# A nanobody against PTS sugar transporter subunit IIA

The target was PTS sugar transporter subunit IIA from a Planctomycetaceae bacterium.

Target sequence: MGKSSVLSLLVESLAREEQINREHAENLIRDLLEMERRGSSAVKGGIALPHLETSLIHHMVGGIGIAREGLHFDSSDGEPTHLIFLILAPPGHAQRISQLRLQLATVGRQLVAQHKTGPPLMCHDVFSAINNLVVNI

Starting nanobody, numbered sequentially along the chain: EVQLVESGGGLVQAGGSLRLSCAASGSTSLAVIMRWYRQAPGKQRELVASITIDGITDYVDSVKGRFTISRDNAENTLYLQMNSLKPEDTAVYYCWDHRDGDDDGFYWGQGTQVTVSS

The predicted pose of the binder on its target:
Amino acid sequence: MGKSSVLSLLVESLAREEQINREHAENLIRDLLEMERRGSSAVKGGIALPHLETSLIHHMVGGIGIAREGLHFDSSDGEPTHLIFLILAPPGHAQRISQLRLQLATVGRQLVAQHKTGPPLMCHDVFSAINNLVVNI
Amino acid sequence: EVQLVESGGGLVQAGGSLRLSCAASGSTSLAVIMRWYRQAPGKQRELVASITIDGITDYVDSVKGRFTISRDNAENTLYLQMNSLKPEDTAVYYCWDHRDGDDDGFYWGQGTQVTVSS
């Protein structure tokens, strides 16, 4: 399973959970994959932070992907990606998105590092870490 | 090259059933996501149903309980079982999929006509 599959499945899941309009999922997937093709969203520490600003989104939504075995996301450090934080937002939220991505990057790196030598990363670990972060936004 | 071909469309009376198929050729890989869309005359194309590689399904409200999407991975084929058909289901039905790996991309079928008479 590659990064195209993971990003597509994240968008499909948001559509199924009615967090985005199902009729827009194909266009959102296309735009997101084009954004990723122009530059990898993977950063150091085993995380990726793909995002898309689009008029097809009326309020900010996010998706979380966990790849316990690691996934090739074209990270600049050459390491596999284990945690993907997708952000979809309306136009005009660039600074807020940048702040959130920085916070998620910090939390995500800690989670990946803790679970390299310890117990496997579980969904509840990610949600617990993010809940503290969401209160400050 | 990956090609999607729909079949099973036709003319049916209201209350009837049809089963659509979409066969993929030119690839042995499986689609990550497969969807049925439809387009009625003078209307925009609309989603009908979707299914993931893991078999997770989703439907629009207007077809829930009447239509069933399924896939046969051994045959690389997508299906739509349409029951309790109504005249408003009249449309050209298209399959769509997203593939990863060497066949990474979006693929569309040519469409098959479904006509439901009252």

All structures and binding outcomes described here were computed rather than measured.

1. Our model suggested that T52->L with T57->W, both in CDR2, greatly hindered recognition of the target. T52 had rested against target L9, while T57 only grazed target R16. The larger side chains may have crowded this patch, but the candidate had no reliable pose to show it. The starting design remained the running best.

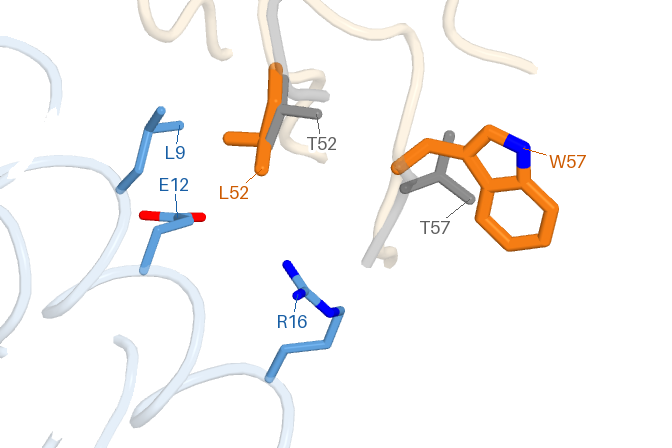
T52->L and T57->W near target L9, E12 and R16, with old side chains gray, new ones orange and target residues blue. Here and below, any dashes link polar atoms that lie close in one sampled model; the text follows the consensus of the predictions, so the two can differ.

2. With I33->L in CDR1 and D58->E in CDR2, the binder was expected to bind far less avidly. I33 had packed against target S8, L9 and E12, and D58 had lain against target R16 and R22, forming a salt bridge with the latter. Although both replacements were conservative, no dependable complex emerged, and the pair was dropped.

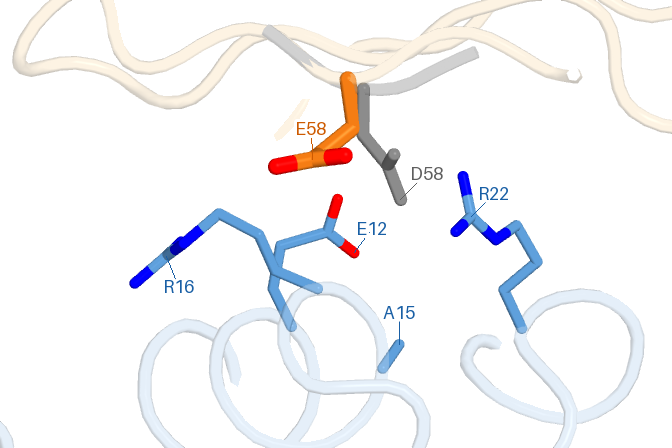
D58->E beside target E12, A15, R16 and R22.

3. For this binder, I33->L alone helped predicted binding and gave a new running best. Leucine packed only against target E12. Elsewhere, binder W96 gained a hydrogen bond to target E26 as binder R45 lost its salt bridge to it, and binder D58 approached the like-charged target E12. These mixed changes did not readily explain the gain, but the result implicated D58->E in the previous loss.

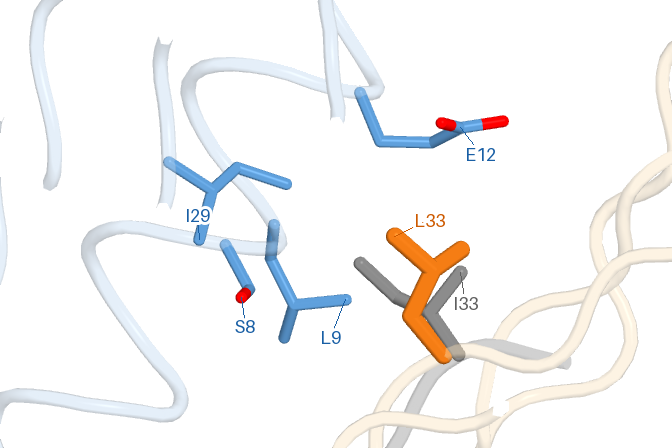
I33->L among target S8, L9, E12 and I29.

4. The model indicated that T52->D in CDR2 with D100->V in CDR3 severely impaired recognition. One replacement put a charge where threonine had touched the nonpolar target L9, and the other removed a carboxylate that hydrogen-bonded to target S5 and the backbone of target G2. The candidate could not be placed with confidence and was set aside.

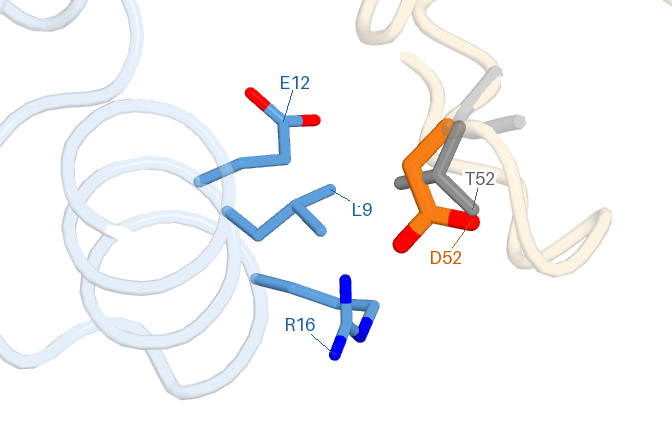
T52->D, overlaid on the earlier pose, near target L9, E12 and R16.

5. With D100->V alone, the binder was predicted to bind much less avidly. Valine, whose side chain cannot form hydrogen bonds, merely brushed target S4 and S5. Binder D104 also lost its hydrogen bond to target S4, and binder W108 its packing against target E26. The aspartate, which was retained, seemed to anchor CDR3 in this version of the binder.

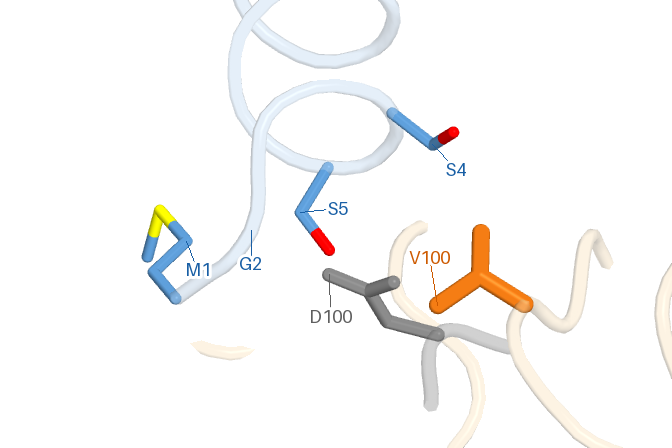
D100->V beside target M1, G2, S4 and S5.

6. Pairing D54->F in CDR2 with D100->V strongly hindered modelled binding. D54 had made no lasting contact with the target, and the pose was too uncertain to show whether phenylalanine found one. It evidently did not make up for the hydrogen bonds of D100, and neither replacement was kept.

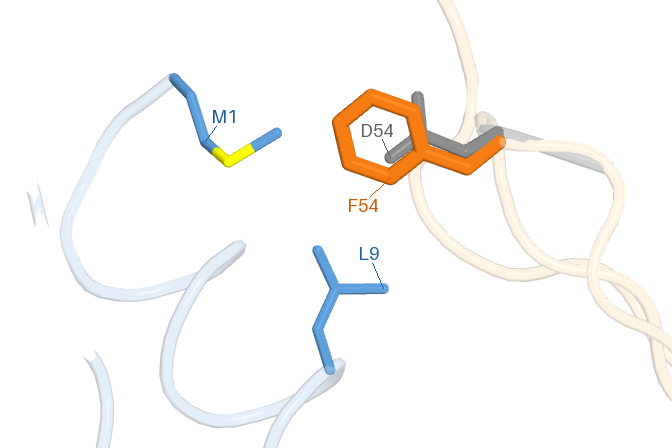
D54->F, overlaid on the earlier pose, near target M1 and L9.

7. Our model suggested that T52->D by itself greatly weakened recognition. Aspartate still packed against target L9 and even added a salt bridge to target R16, although binder D58 stopped packing against target R22. The cost of stripping water from a carboxylate beside a leucine may have outweighed the new ion pair. Threonine stayed.

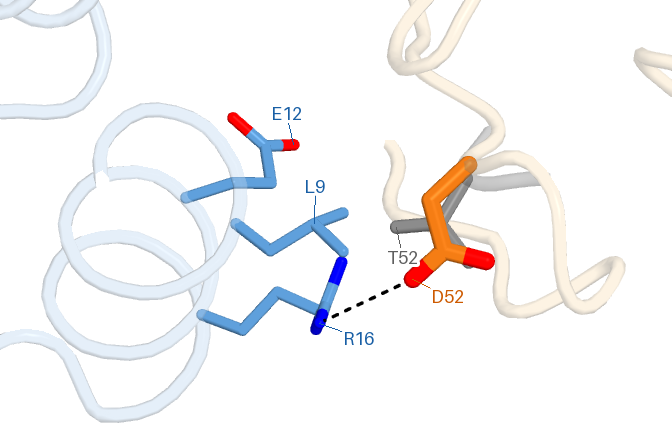
T52->D with target L9, E12 and R16.

8. With L33->I in CDR1 and I56->S in CDR2, the binder was expected to bind less avidly. The restored isoleucine touched target S8 as well as E12, but serine scarcely reached target R16, against which I56 had packed. Either that lost packing or the reversal of candidate 3 could have been responsible. The running best was unchanged.

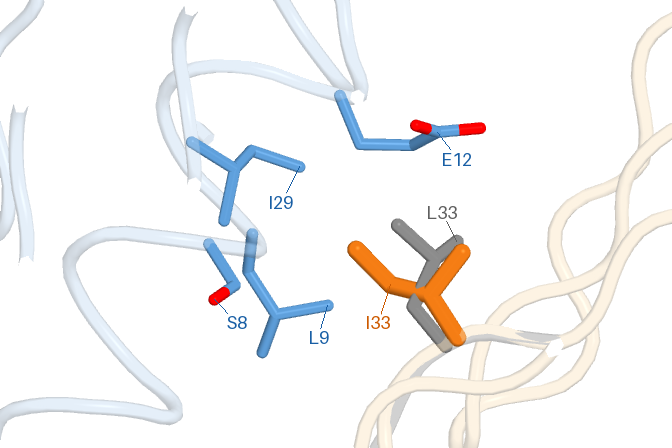
L33->I among target S8, L9, E12 and I29.

9. For this binder, L30->I and L33->I in CDR1, T52->D in CDR2 and H98->L in CDR3 sharply reduced predicted binding. L30 had lacked a steady partner, whereas H98 had packed against target S4 and S8 and made a hydrogen bond to S8 that leucine could not supply. No credible pose resulted, and the set was discarded. T52->D, already harmful alone, might have sufficed to cause the loss.

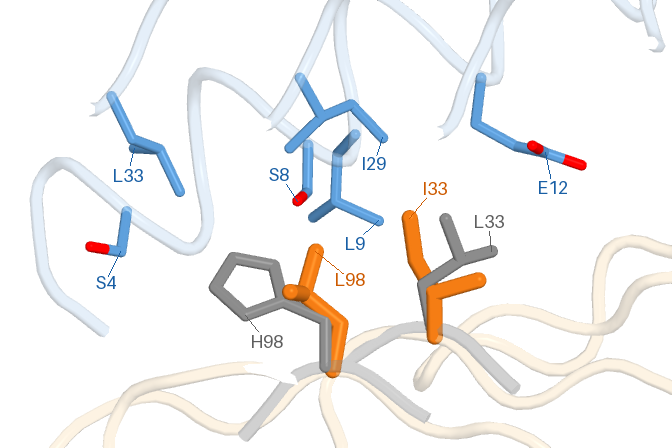
H98->L and L33->I, overlaid on the earlier pose, near target S4, S8, E12 and I29.

10. The model indicated that L33->I in CDR1, I53->Y in CDR2, and D100->V and D104->E in CDR3 together enhanced recognition. Where I53 had only skimmed target M1, the broader tyrosine packed against both M1 and L9. E104, one methylene longer than aspartate, kept the hydrogen bond to target S4 and formed a salt bridge with target R37. V100 now lay against target S4, and I33 against target S8 and E12. The new contacts may have offset the lost hydrogen bonds of D100, though no single replacement could be credited. All four entered the running best.

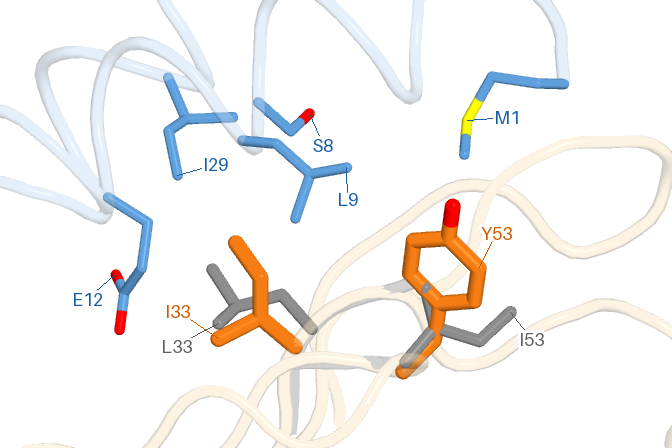
L33->I and I53->Y with target M1, S8, L9 and E12.

11. With A31->P in CDR1 and D58->M in CDR2, the binder was predicted to bind more avidly. Methionine gave up the salt bridge to target R22 but packed against both R16 and R22, plausibly because arginine offers a hydrocarbon stem as well as a charge. Binder E104 lost its hydrogen bond to target S4. Position 31 had no steady contact before or after, though proline may have stiffened the loop. Both replacements were carried forward, their contributions unresolved.

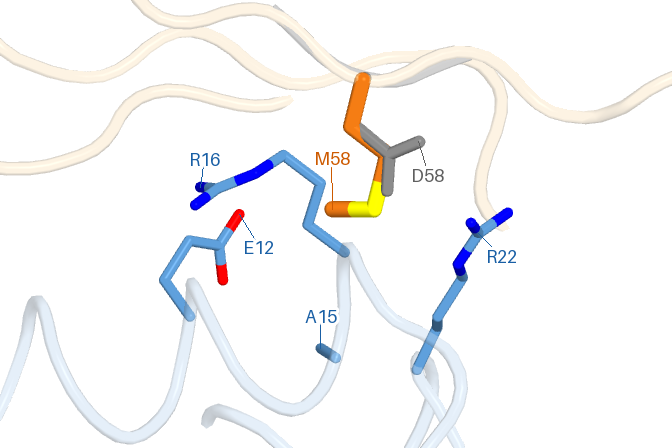
D58->M beside target E12, A15, R16 and R22.

12. In CDR3, E104->D with F106->L greatly hindered modelled binding. E104 had paired with target R37, and the ring of F106 had covered target E26, I29 and R30. A shorter acid and a smaller hydrophobic group might each have fallen short of these partners, but there was no trustworthy pose to inspect. Both were rejected.

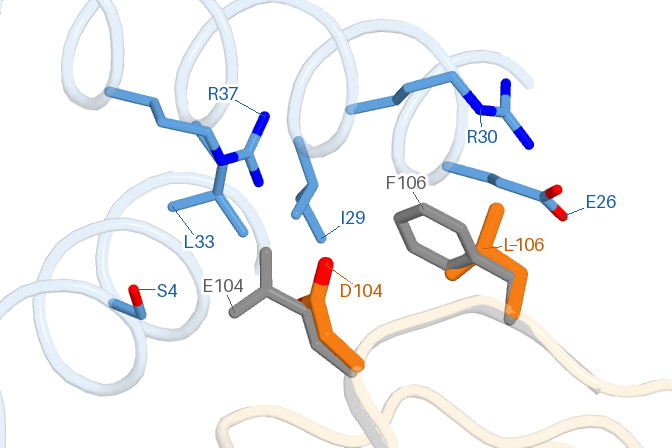
F106->L and E104->D, overlaid on the earlier pose, near target E26, I29, R30 and R37.

13. Our model suggested that I33->L in CDR1, T52->D and M58->E in CDR2, and D103->F in CDR3 badly disrupted recognition. D103 had no regular partner, but T52 had touched target L9, and M58 target R16 and R22. Both new acids had appeared in earlier losses, making them the likelier causes. The binding geometry was unresolved, and the running best stood.

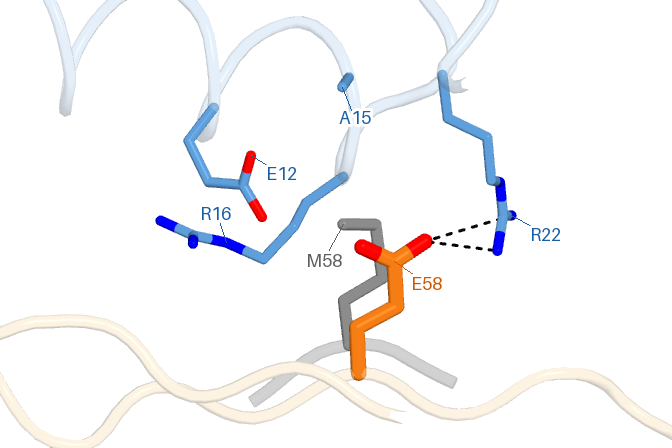
M58->E beside target E12, A15, R16 and R22.

14. With R35->L in CDR1, S50->Y and M58->L in CDR2, and E104->R in CDR3, the binder was expected to bind far less avidly. Target E12 had been held by a salt bridge from R35 and a hydrogen bond from S50, and R35 had also bonded to the backbone of target R22. Disturbing this network while turning a positive charge toward target R37 probably cost much of the polar fit. The candidate found no convincing pose and was dropped.

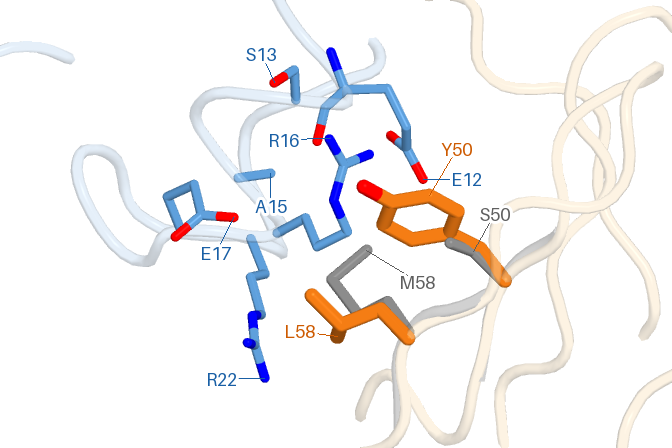
M58->L and S50->Y, overlaid on the earlier pose, near target E12, R16 and R22.

15. For this binder, T52->L and M58->D in CDR2 with H98->W and E104->D in CDR3 severely hindered predicted binding. H98 had hydrogen-bonded to target S8 and packed against target I29, in a space perhaps too small for tryptophan. The two aspartates reversed replacements that had engaged target R16, R22 and R37. Without a firm pose the causes could not be separated, and none of the four was kept.

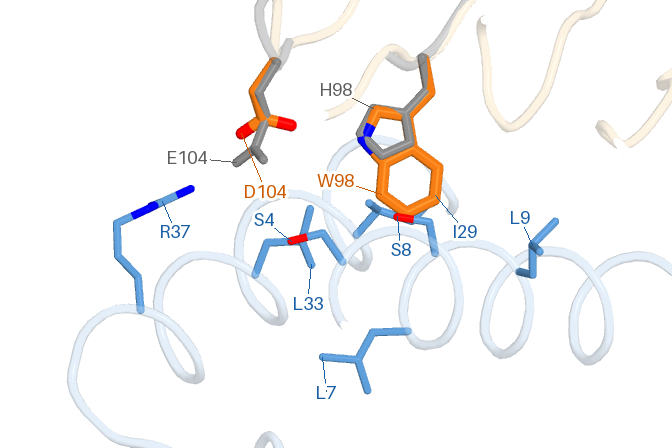
H98->W and E104->D, overlaid on the earlier pose, near target S4, S8, I29 and R37.

16. The model indicated that I33->V alone, in CDR1, greatly impaired recognition. Isoleucine had packed against target S8 and E12, and with one carbon fewer the binder could no longer be placed reliably. Since both isoleucine and leucine had supported a complex, side-chain reach seemed to matter here. Isoleucine was retained.

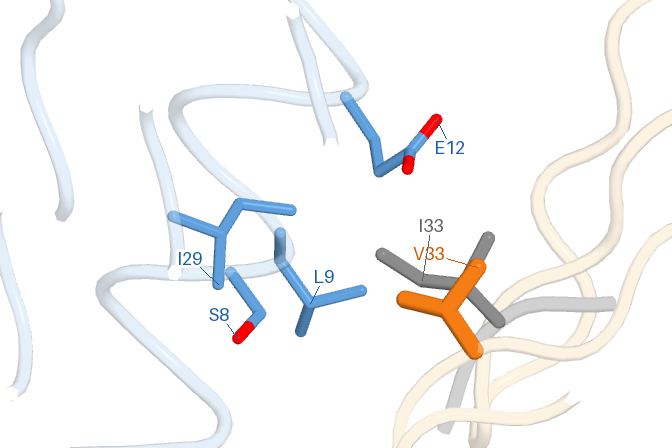
I33->V among target S8, L9, E12 and I29.

17. With V32->S and I33->S in CDR1 and I56->D and M58->Q in CDR2, the binder was predicted to bind much less avidly. The first two positions had covered target S5, S8, L9 and E12, and the other two target R16 and R22. Making all four polar presumably removed too much hydrophobic packing. No well-defined complex remained, and the set was discarded.

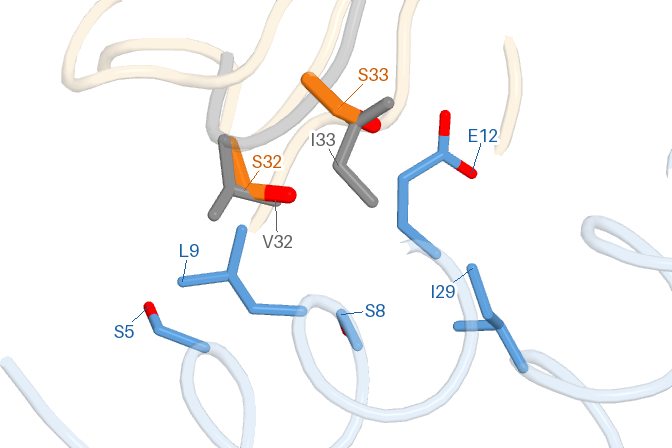
I33->S and V32->S, overlaid on the earlier pose, near target S5, S8, L9 and E12.

18. Together, V32->Q in CDR1, T52->Y and T57->E in CDR2, and V100->N in CDR3 strongly hindered modelled binding. V32 and T52 had both rested on target L9, V100 had packed against target S4, and T57 had hardly met target R16. Crowding around target L9 was a possible cause, but the pose was too doubtful to confirm it. The running best was unchanged.

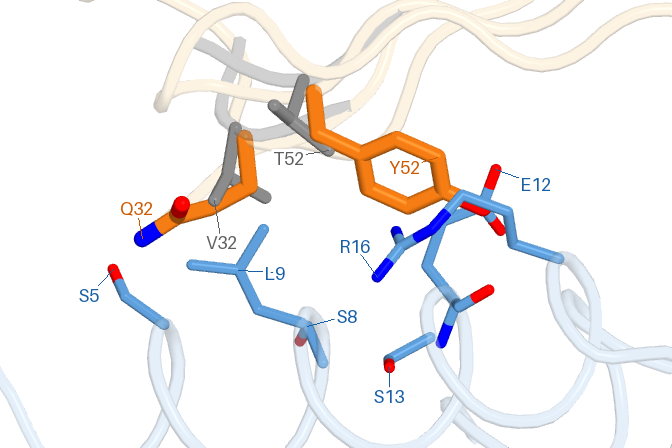
V32->Q and T52->Y, overlaid on the earlier pose, near target S5, L9, E12 and R16.

The best design overall was candidate 11, which had a confidently modelled interface and was predicted to bind far better than the starting nanobody. It differed from the start by A31->P, I53->Y, D58->M, D100->V and D104->E.

Final sequence: EVQLVESGGGLVQAGGSLRLSCAASGSTSLPVIMRWYRQAPGKQRELVASITYDGITMYVDSVKGRFTISRDNAENTLYLQMNSLKPEDTAVYYCWDHRVGDDEGFYWGQGTQVTVSS

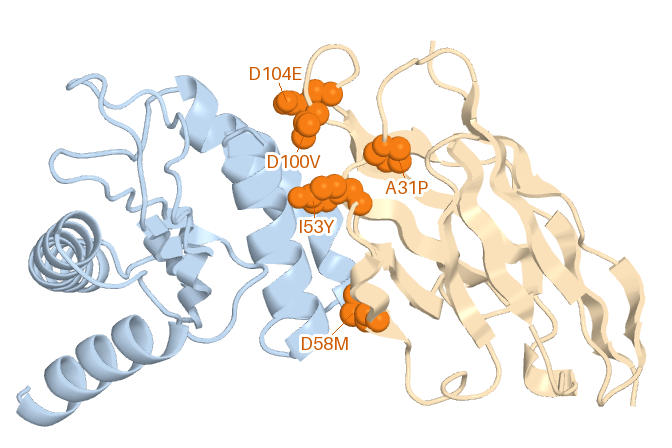
The final complex, with the target pale blue, the binder pale orange and side chains that differ from the start as orange spheres.

On this largely helical site, the predictions favored close nonpolar packing supported by polar anchors. Binder V32, I33, T52 and Y53 covered the target from M1 to E12, with position 33 needing the size of isoleucine or leucine. Hydrophobic I56 and M58, with framework L47, lay against target R16 and R22, and aromatic W96 and F106 covered the patch formed by target E26, I29 and R30. The polar anchors included binder R35 and S50 on target E12, binder H98 on target S8, and the long acid E104 on target R37. Many of these preferences rested on contacts or grouped replacements alone.

The predictions most clearly disfavored valine at binder position 33, aspartate at 52 despite its salt bridge, and valine at 100 without the accompanying replacements of candidate 10. Less directly, they argued against bulky residues at 50, 52 and 98, glutamate at 58, shorter side chains at 104 and 106, and polar groups in place of the hydrophobic contacts.